# Reading a nanobody interface against a Panacea domain protein

A threonine on one of the target's helices sat in the middle of this binding site, offering both a hydroxyl for hydrogen bonds and a methyl group for packing. The target was an antitoxin SocA-like Panacea domain-containing protein from Thermoprotei, possibly just one domain of it, and the binder was a 117-residue nanobody. All structures and binding changes here came from computation and were not confirmed by measurement.

Target sequence: MRDPCVVWFIAYKLNPNVSLNRLEDRLLLQKIGYMVQEILGYNLGYKFSWYSYGPYSRTLSRDLHAYETACIARGNMLDDRSLSQLVDRFTSIYVKAQSLCKDEPMARTLEIIASIHMLAKNTYPPSTDPVADLLRIKPYIRRTCAEEIERMLIEEGIIDRLGSDQVK

Starting nanobody: QVQLQESGGGLVQPGGSLRLSCAASGSINDSISAGWYRQAPGKQRELVAAIGSEGYTAYADSVKGRFTISRDNAKNTVYLQMNSLKPEDTAVYYCTAFNSRTKELYWGQGTQVTVSS

Predicted starting complex, target first:
Amino acid sequence: MRDPCVVWFIAYKLNPNVSLNRLEDRLLLQKIGYMVQEILGYNLGYKFSWYSYGPYSRTLSRDLHAYETACIARGNMLDDRSLSQLVDRFTSIYVKAQSLCKDEPMARTLEIIASIHMLAKNTYPPSTDPVADLLRIKPYIRRTCAEEIERMLIEEGIIDRLGSDQVK
Amino acid sequence: QVQLQESGGGLVQPGGSLRLSCAASGSINDSISAGWYRQAPGKQRELVAAIGSEGYTAYADSVKGRFTISRDNAKNTVYLQMNSLKPEDTAVYYCTAFNSRTKELYWGQGTQVTVSS
Repeated sequence: MRDPCVVWFIAYKLNPNVSLNRLEDRLLLQKIGYMVQEILGYNLGYKFSWYSYGPYSRTLSRDLHAYETACIARGNMLDDRSLSQLVDRFTSIYVKAQSLCKDEPMARTLEIIASIHMLAKNTYPPSTDPVADLLRIKPYIRRTCAEEIERMLIEEGIIDRLGSDQVK
Repeated sequence: QVQLQESGGGLVQPGGSLRLSCAASGSINDSISAGWYRQAPGKQRELVAAIGSEGYTAYADSVKGRFTISRDNAKNTVYLQMNSLKPEDTAVYYCTAFNSRTKELYWGQGTQVTVSS
């Protein structure tokens, strides 16, 4: 049921030097998992909650550590066109977001995407202004990046603009 | 270079136990994660158990509760304790390890486990 190897596969395609020894990479893996499951609709079998660094799943963290060797070994034997299509869809979203935040590292760009999406769709109550809520929690994030990424997610149909305070 | 050598396989009756060992030679660090795969004749190689560098473990559903993976970092050795063995556990068992620092993946040559009356 749980499928942590999809996360490892995408992570290695994006950065073959990803490592569990670095906090930034562990957080990157979490954001990849969130996006694959909640944005791309591929059921990985995890539950994500808001945590100090945004969307996070403790079960995914444990599985990523436990399955690292198995996933890498499986990736060398894996031939799956739907996984390849998933990588392409993930990369398309990331590249669009990165072009809007040119000087930010990959981990920050993915953090912004995942955080805005969760605040807009997967928290209770849903945020009426995900950018404002994100910046209140994480003031180090550049407002222009967060706003442009939110706009991109709306344009792609990934989140809705509609809310009680919004103009139609 | 790092080489993996499995041992502890053999012939055992149903309900019996075996303990497999996977010893690493060469220079490796405590960041090694490891796993056990098995391959029965005519079947694809399948995951049995895995252990991460932080000590988290995972098991295939078919062996959960019967098999235990463990590690002794001082000896650079990973173990698979196999209890309540069934004929369907018959396979060649392969150890694998990954060094996250060097990005090198290693496989052992395999050890045969046969469960038969």

Numbering runs sequentially along each chain and follows no antibody scheme. The threonine was target Thr69, initially hydrogen-bonded to binder Ser33 and Ala34 in CDR1, the first binding loop. CDR2 lay along target Arg62, His65, Ala66 and Tyr67, while CDR3 covered Glu68 to Ala73 and reached a nearby loop. Each candidate carried one change to the binder and was compared with the parent, the best design up to that point.

## G52L

G52L was predicted to bind more weakly than the starting design. Binder Gly52, in CDR2, had only grazed target His65 and Ala66. The leucine candidate could not be placed reliably on the target, so its contacts were unknown. Glycine has no side chain, and a branched one may have lacked room so close to the helix.

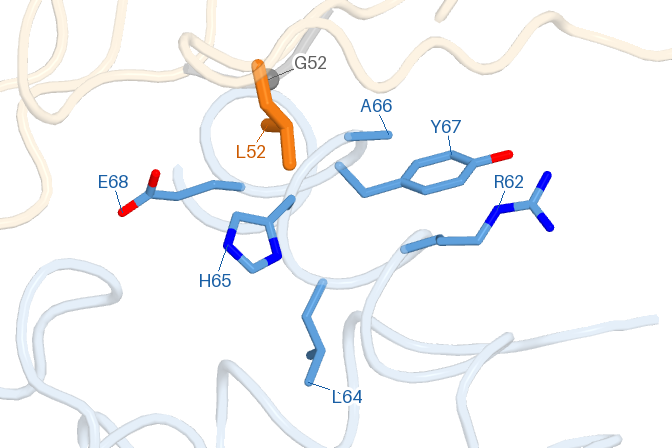
G52L overlaid on the parent's pose near target His65 and Ala66, with the old side chain gray, the new one orange and target residues blue. Dashes in these pictures mark polar contacts in a single prediction; a bond that most other predictions lack is treated as absent in the text.

## F98Y

With F98Y, computed binding stayed about the same, and the parent was kept. Binder Phe98, in CDR3, rested against target Glu68, Thr69 and Ile72, and tyrosine met the same residues. The shared aromatic ring apparently did the packing, with no evident benefit from the added hydroxyl.

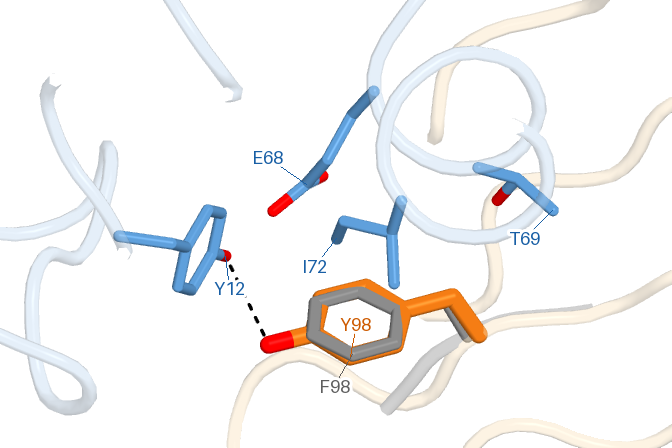
F98Y with target Tyr12, Glu68, Thr69 and Ile72.

## Y56F

Y56F was predicted to improve binding and became the parent. Either ring at this CDR2 position lay against target Arg62, His65 and Ala66. Elsewhere, binder Ser33 gained a hydrogen bond to the backbone of target Thr69. The tyrosine hydroxyl had shown no hydrogen bond to the target, so removing it may have eased the burial of the ring or let the binder settle differently.

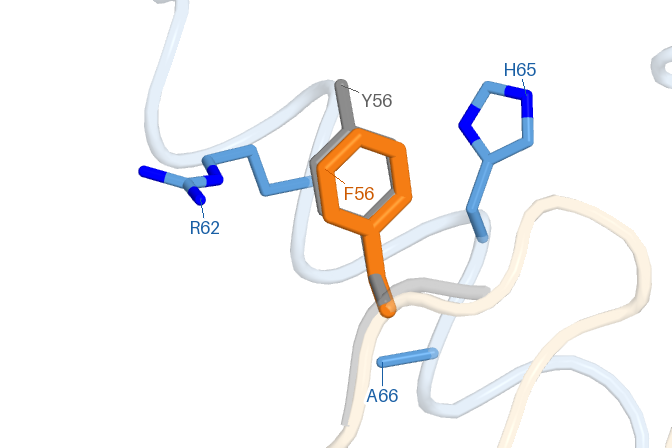
Y56F with target Arg62, His65 and Ala66.

## G52R

Computed binding went down sharply with G52R, which was discarded. The glycine's light touch on target His65 and Ala66 gave way to a complex too uncertain to interpret. Arginine is long and charged where leucine is nonpolar, which suggested that their shared problem was bulk.

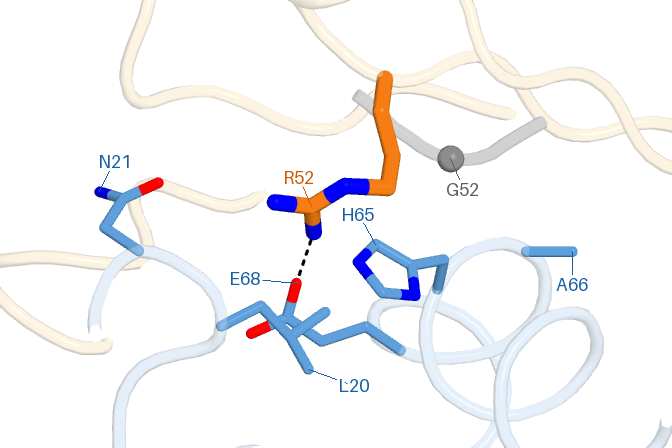
G52R with target His65, Ala66 and Glu68.

## F98G

F98G was predicted to bind far more weakly and was dropped. It removed the whole ring that had covered target Glu68, Thr69 and Ile72, and no dependable binding arrangement emerged. The loss probably left a gap at the center of the interface, and glycine may also have loosened CDR3.

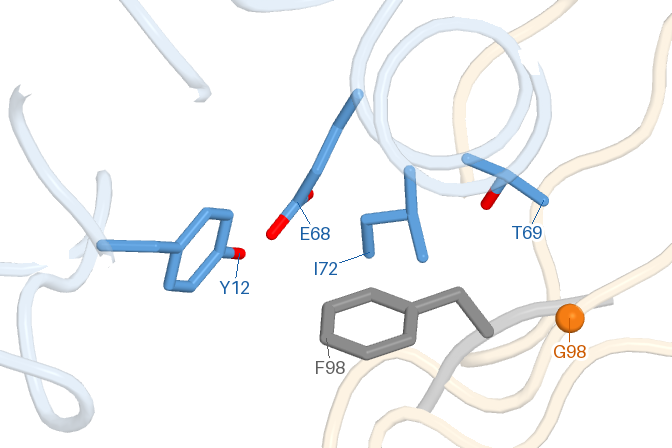
F98G with target Glu68, Thr69 and Ile72.

## S33T

The S33T change was predicted to impair binding severely, so serine stayed. Binder Ser33 had hydrogen-bonded to both the side chain and the backbone of target Thr69, whereas the candidate's position was uncertain. Threonine keeps the hydroxyl, but its extra methyl may have disturbed the close geometry those bonds needed.

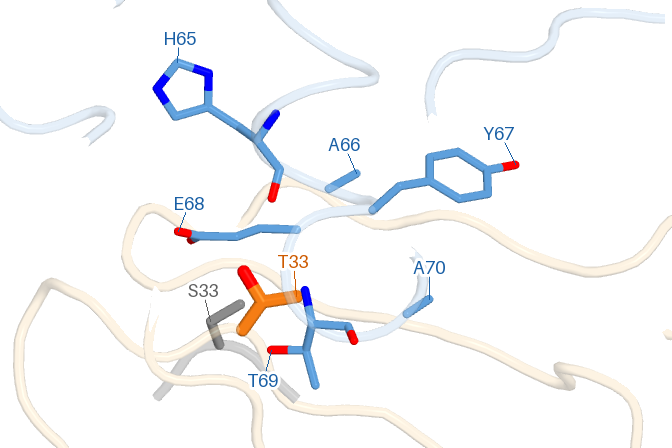
S33T overlaid on the parent's pose near target Glu68, Thr69 and Ala70.

## A97T

For A97T, computed binding went down, and the parent stood. Binder Ala97, at the base of CDR3, had made only marginal contact with target Thr69, and the threonine version gave no trustworthy complex. The contacts did not explain the loss, though a branched residue might have shifted the neighboring binder Phe98.

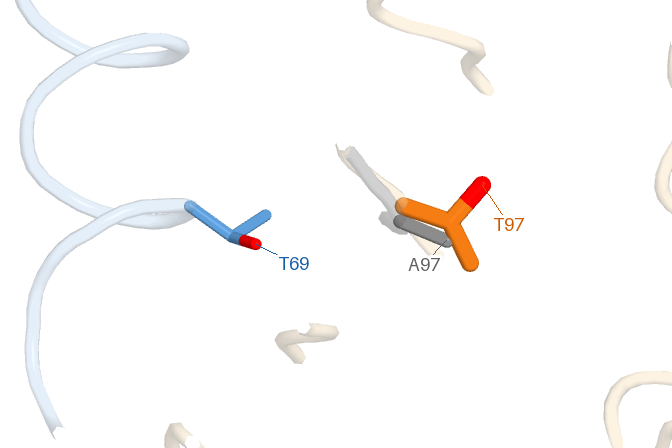
A97T with target Thr69.

## L105M

L105M was predicted to bind much more weakly and was set aside. Binder Leu105, in CDR3, had nestled against target Ile72 and Ala73, but methionine's contacts could not be established. Both side chains are hydrophobic, so this patch may have preferred leucine's compact, branched shape to a longer, more flexible chain.

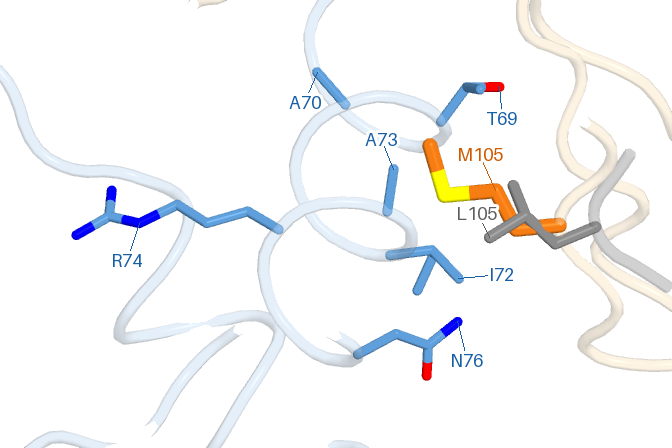
L105M overlaid on the parent's pose near target Ile72, Ala73 and Asn76.

## G52F

A large drop in computed binding followed G52F, and glycine was retained. Where binder Gly52 had skimmed target His65 and Ala66, the rigid ring yielded no credible docking. Aliphatic, charged and aromatic replacements had now all lost ground, consistent with a shortage of space.

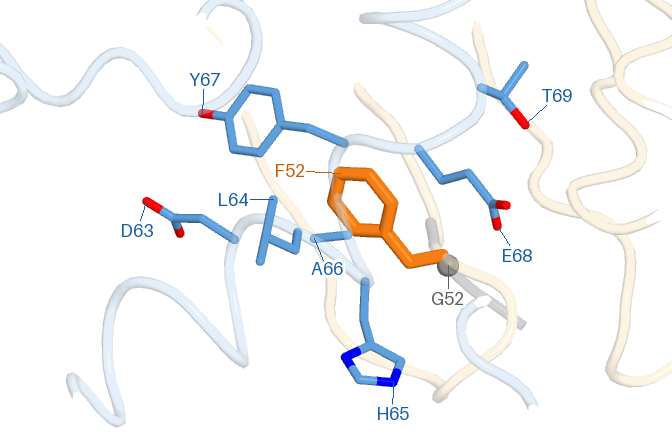
G52F overlaid on the parent's pose near target His65, Ala66 and Tyr67.

## A58P

A58P was predicted to impair binding greatly and went no further. Binder Ala58, in CDR2, had leaned on target Tyr67, while the proline candidate's placement was unresolved. Proline adds bulk, restricts the backbone and removes an amide hydrogen, any of which could have upset the fit beside that ring.

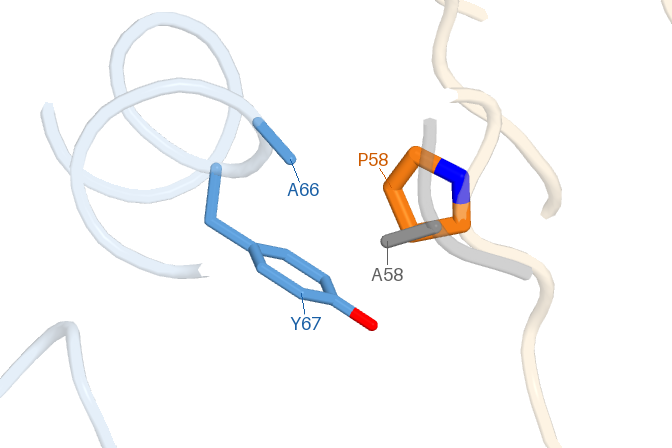
A58P with target Ala66 and Tyr67.

## K103F

Computed binding fell steeply with K103F, which was rejected. Binder Lys103, in CDR3, had lain along target Asn17 and hydrogen-bonded to the backbone of Val18. The phenylalanine complex was unreliable. A phenyl ring cannot donate that bond, so it probably suited this polar loop less well than lysine's flexible, amine-tipped chain.

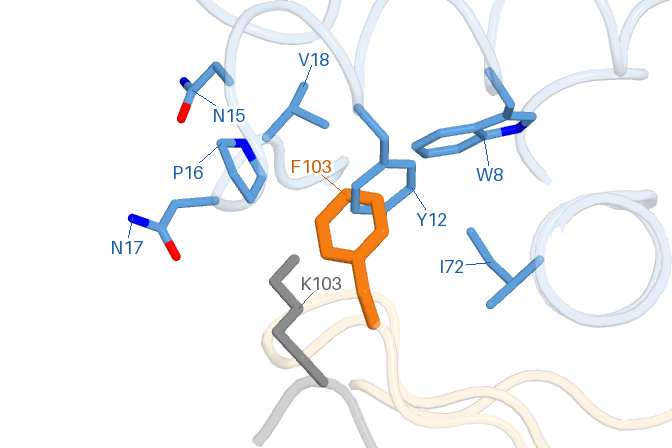
K103F overlaid on the parent's pose near target Pro16, Asn17 and Val18.

## F98Y again

Made this time on the Y56F parent, F98Y was predicted to bind more weakly and was not kept. The ring still met target Glu68, Thr69 and Ile72, and its hydroxyl gained a hydrogen bond to target Tyr12. However, binder Leu105 lost contact with target Ile72. The new bond may have come at the expense of packing, and in neither background did the hydroxyl bring a predicted gain.

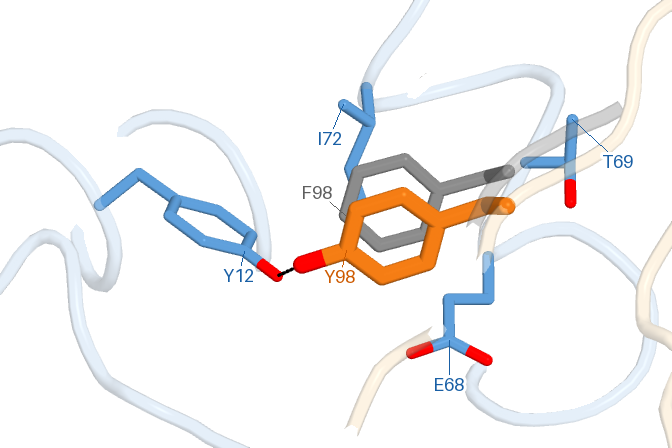
F98Y with target Tyr12, Glu68, Thr69 and Ile72.

## S100H

S100H was predicted to bind far more weakly, leaving the parent in place. Binder Ser100, in CDR3, had just brushed target Asn21 and Glu68, and the histidine candidate could not be positioned with any certainty. So little contact offered no clear explanation, although the larger ring may have crowded the target or reshaped the loop.

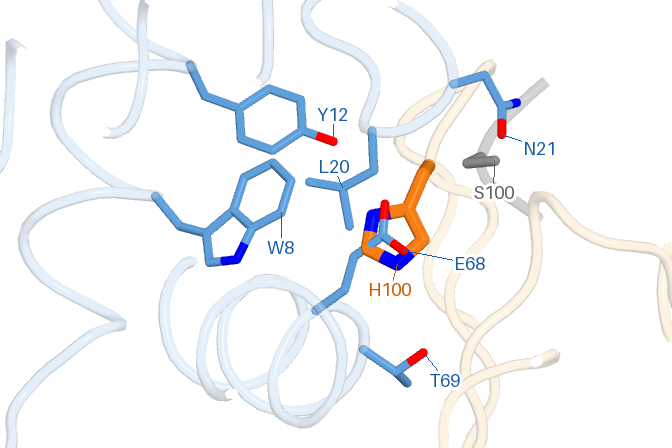
S100H overlaid on the parent's pose near target Asn21 and Glu68.

## A58L

With A58L, computed binding went down heavily, and the change was abandoned. The contact between binder Ala58 and target Tyr67 had no reliable counterpart in the candidate. Leucine often packs well against aromatic rings, but here, like proline, it may have been too large.

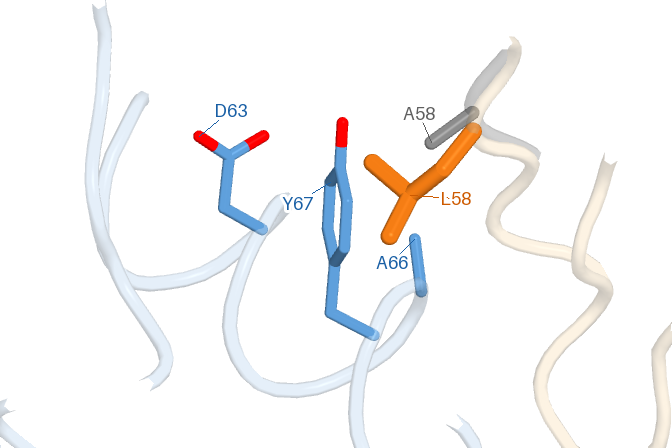
A58L overlaid on the parent's pose near target Asp63, Ala66 and Tyr67.

## A58G

A58G was predicted to bind much more tightly and became the parent, with Y56F retained. Alanine had pressed on target Tyr67, whereas glycine only grazed Ala66 and Tyr67. Binder Ala50 now packed against target Tyr67, and the backbone of binder Tyr59 hydrogen-bonded to it, although binder Ser33 lost its bond to the backbone of target Thr69.

Removing the methyl apparently let the target's tyrosine settle closer against neighboring binder residues. That reading also fitted the predicted losses with the larger proline and leucine.

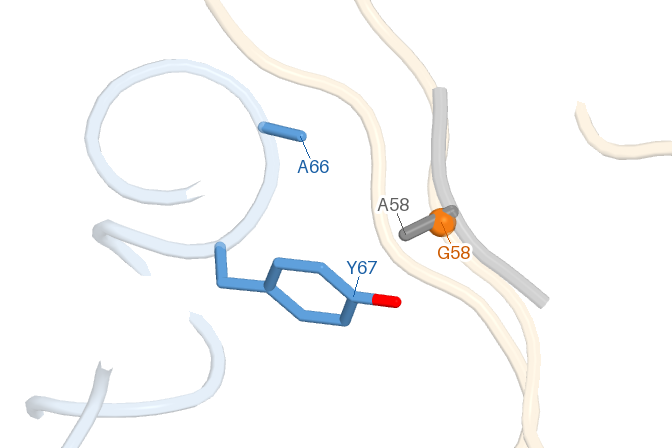
A58G with target Ala66 and Tyr67.

## S33G

The S33G change was predicted to impair binding severely and was discarded. Binder Ser33 had held target Thr69 through both its backbone and its side chain, and no convincing complex was found with glycine. Together with S33T, this suggested that the position needed a hydroxyl without extra bulk.

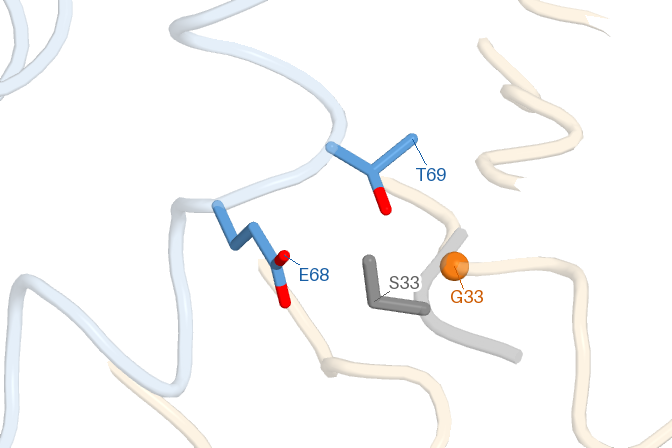
S33G with target Glu68 and Thr69.

## E54N

Computed binding went up with E54N, and the change was kept. Glutamate and asparagine at this CDR2 position both rested against target His65, so the contacts did not explain the gain. A shorter, neutral side chain may have been easier to shield from water, or may have suited the loop's turn.

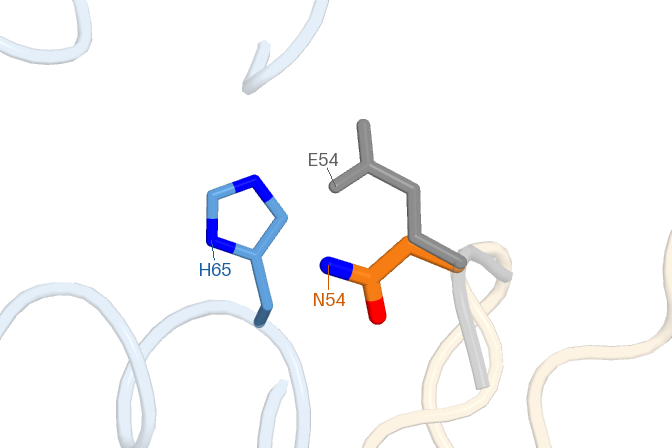
E54N with target His65.

## The resulting design

The best design overall was E54N/Y56F/A58G, with all its changes in CDR2. It was predicted to bind far more tightly than the starting nanobody, and its modelled interface was confident.

Final nanobody: QVQLQESGGGLVQPGGSLRLSCAASGSINDSISAGWYRQAPGKQRELVAAIGSNGFTGYADSVKGRFTISRDNAKNTVYLQMNSLKPEDTAVYYCTAFNSRTKELYWGQGTQVTVSS

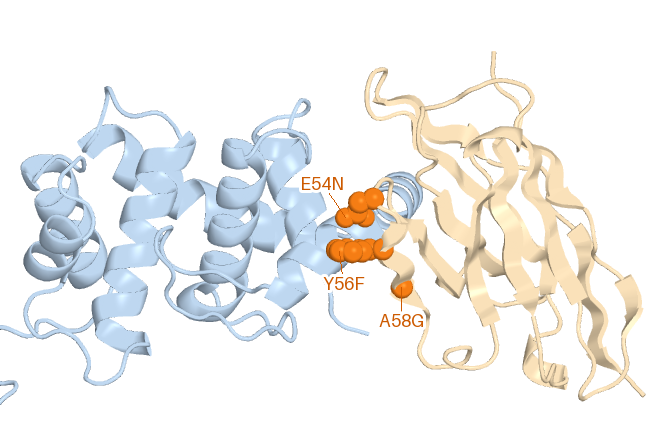
The whole final complex, with the target pale blue, the binder pale orange and side chains that differ from the start as orange spheres.

## What the target wants from a binder

At the center, the predictions favored a small hydroxyl donor, binder Ser33, for target Thr69, and a plain aromatic ring, binder Phe98, over target Glu68, Thr69 and Ile72. They also favored branched, hydrophobic Leu105 against target Ile72 and Ala73, and Lys103 for reaching the backbone of target Val18. Binder framework residues Tyr37, Arg45, Leu47 and Trp107 together covered target Tyr67, Ala70, Ala73 and Met77, though none was varied.

Along CDR2, the predictions favored a close approach, with glycine at binder positions 52 and 58. In the final model, the backbones of binder Gly52, Thr57 and Tyr59 hydrogen-bonded to target Ala66, Arg62 and Tyr67, respectively. Phenylalanine suited binder position 56 against target Arg62 and Ala66, and neutral asparagine suited position 54 beside target His65.

The predictions argued against enlarging binder positions 33, 52, 58, 97 or 100, stripping the side chain from 33 or 98, or using tyrosine at 98, phenylalanine at 103 or methionine at 105. On this target, a residue with little contact was no sign of space waiting to be filled.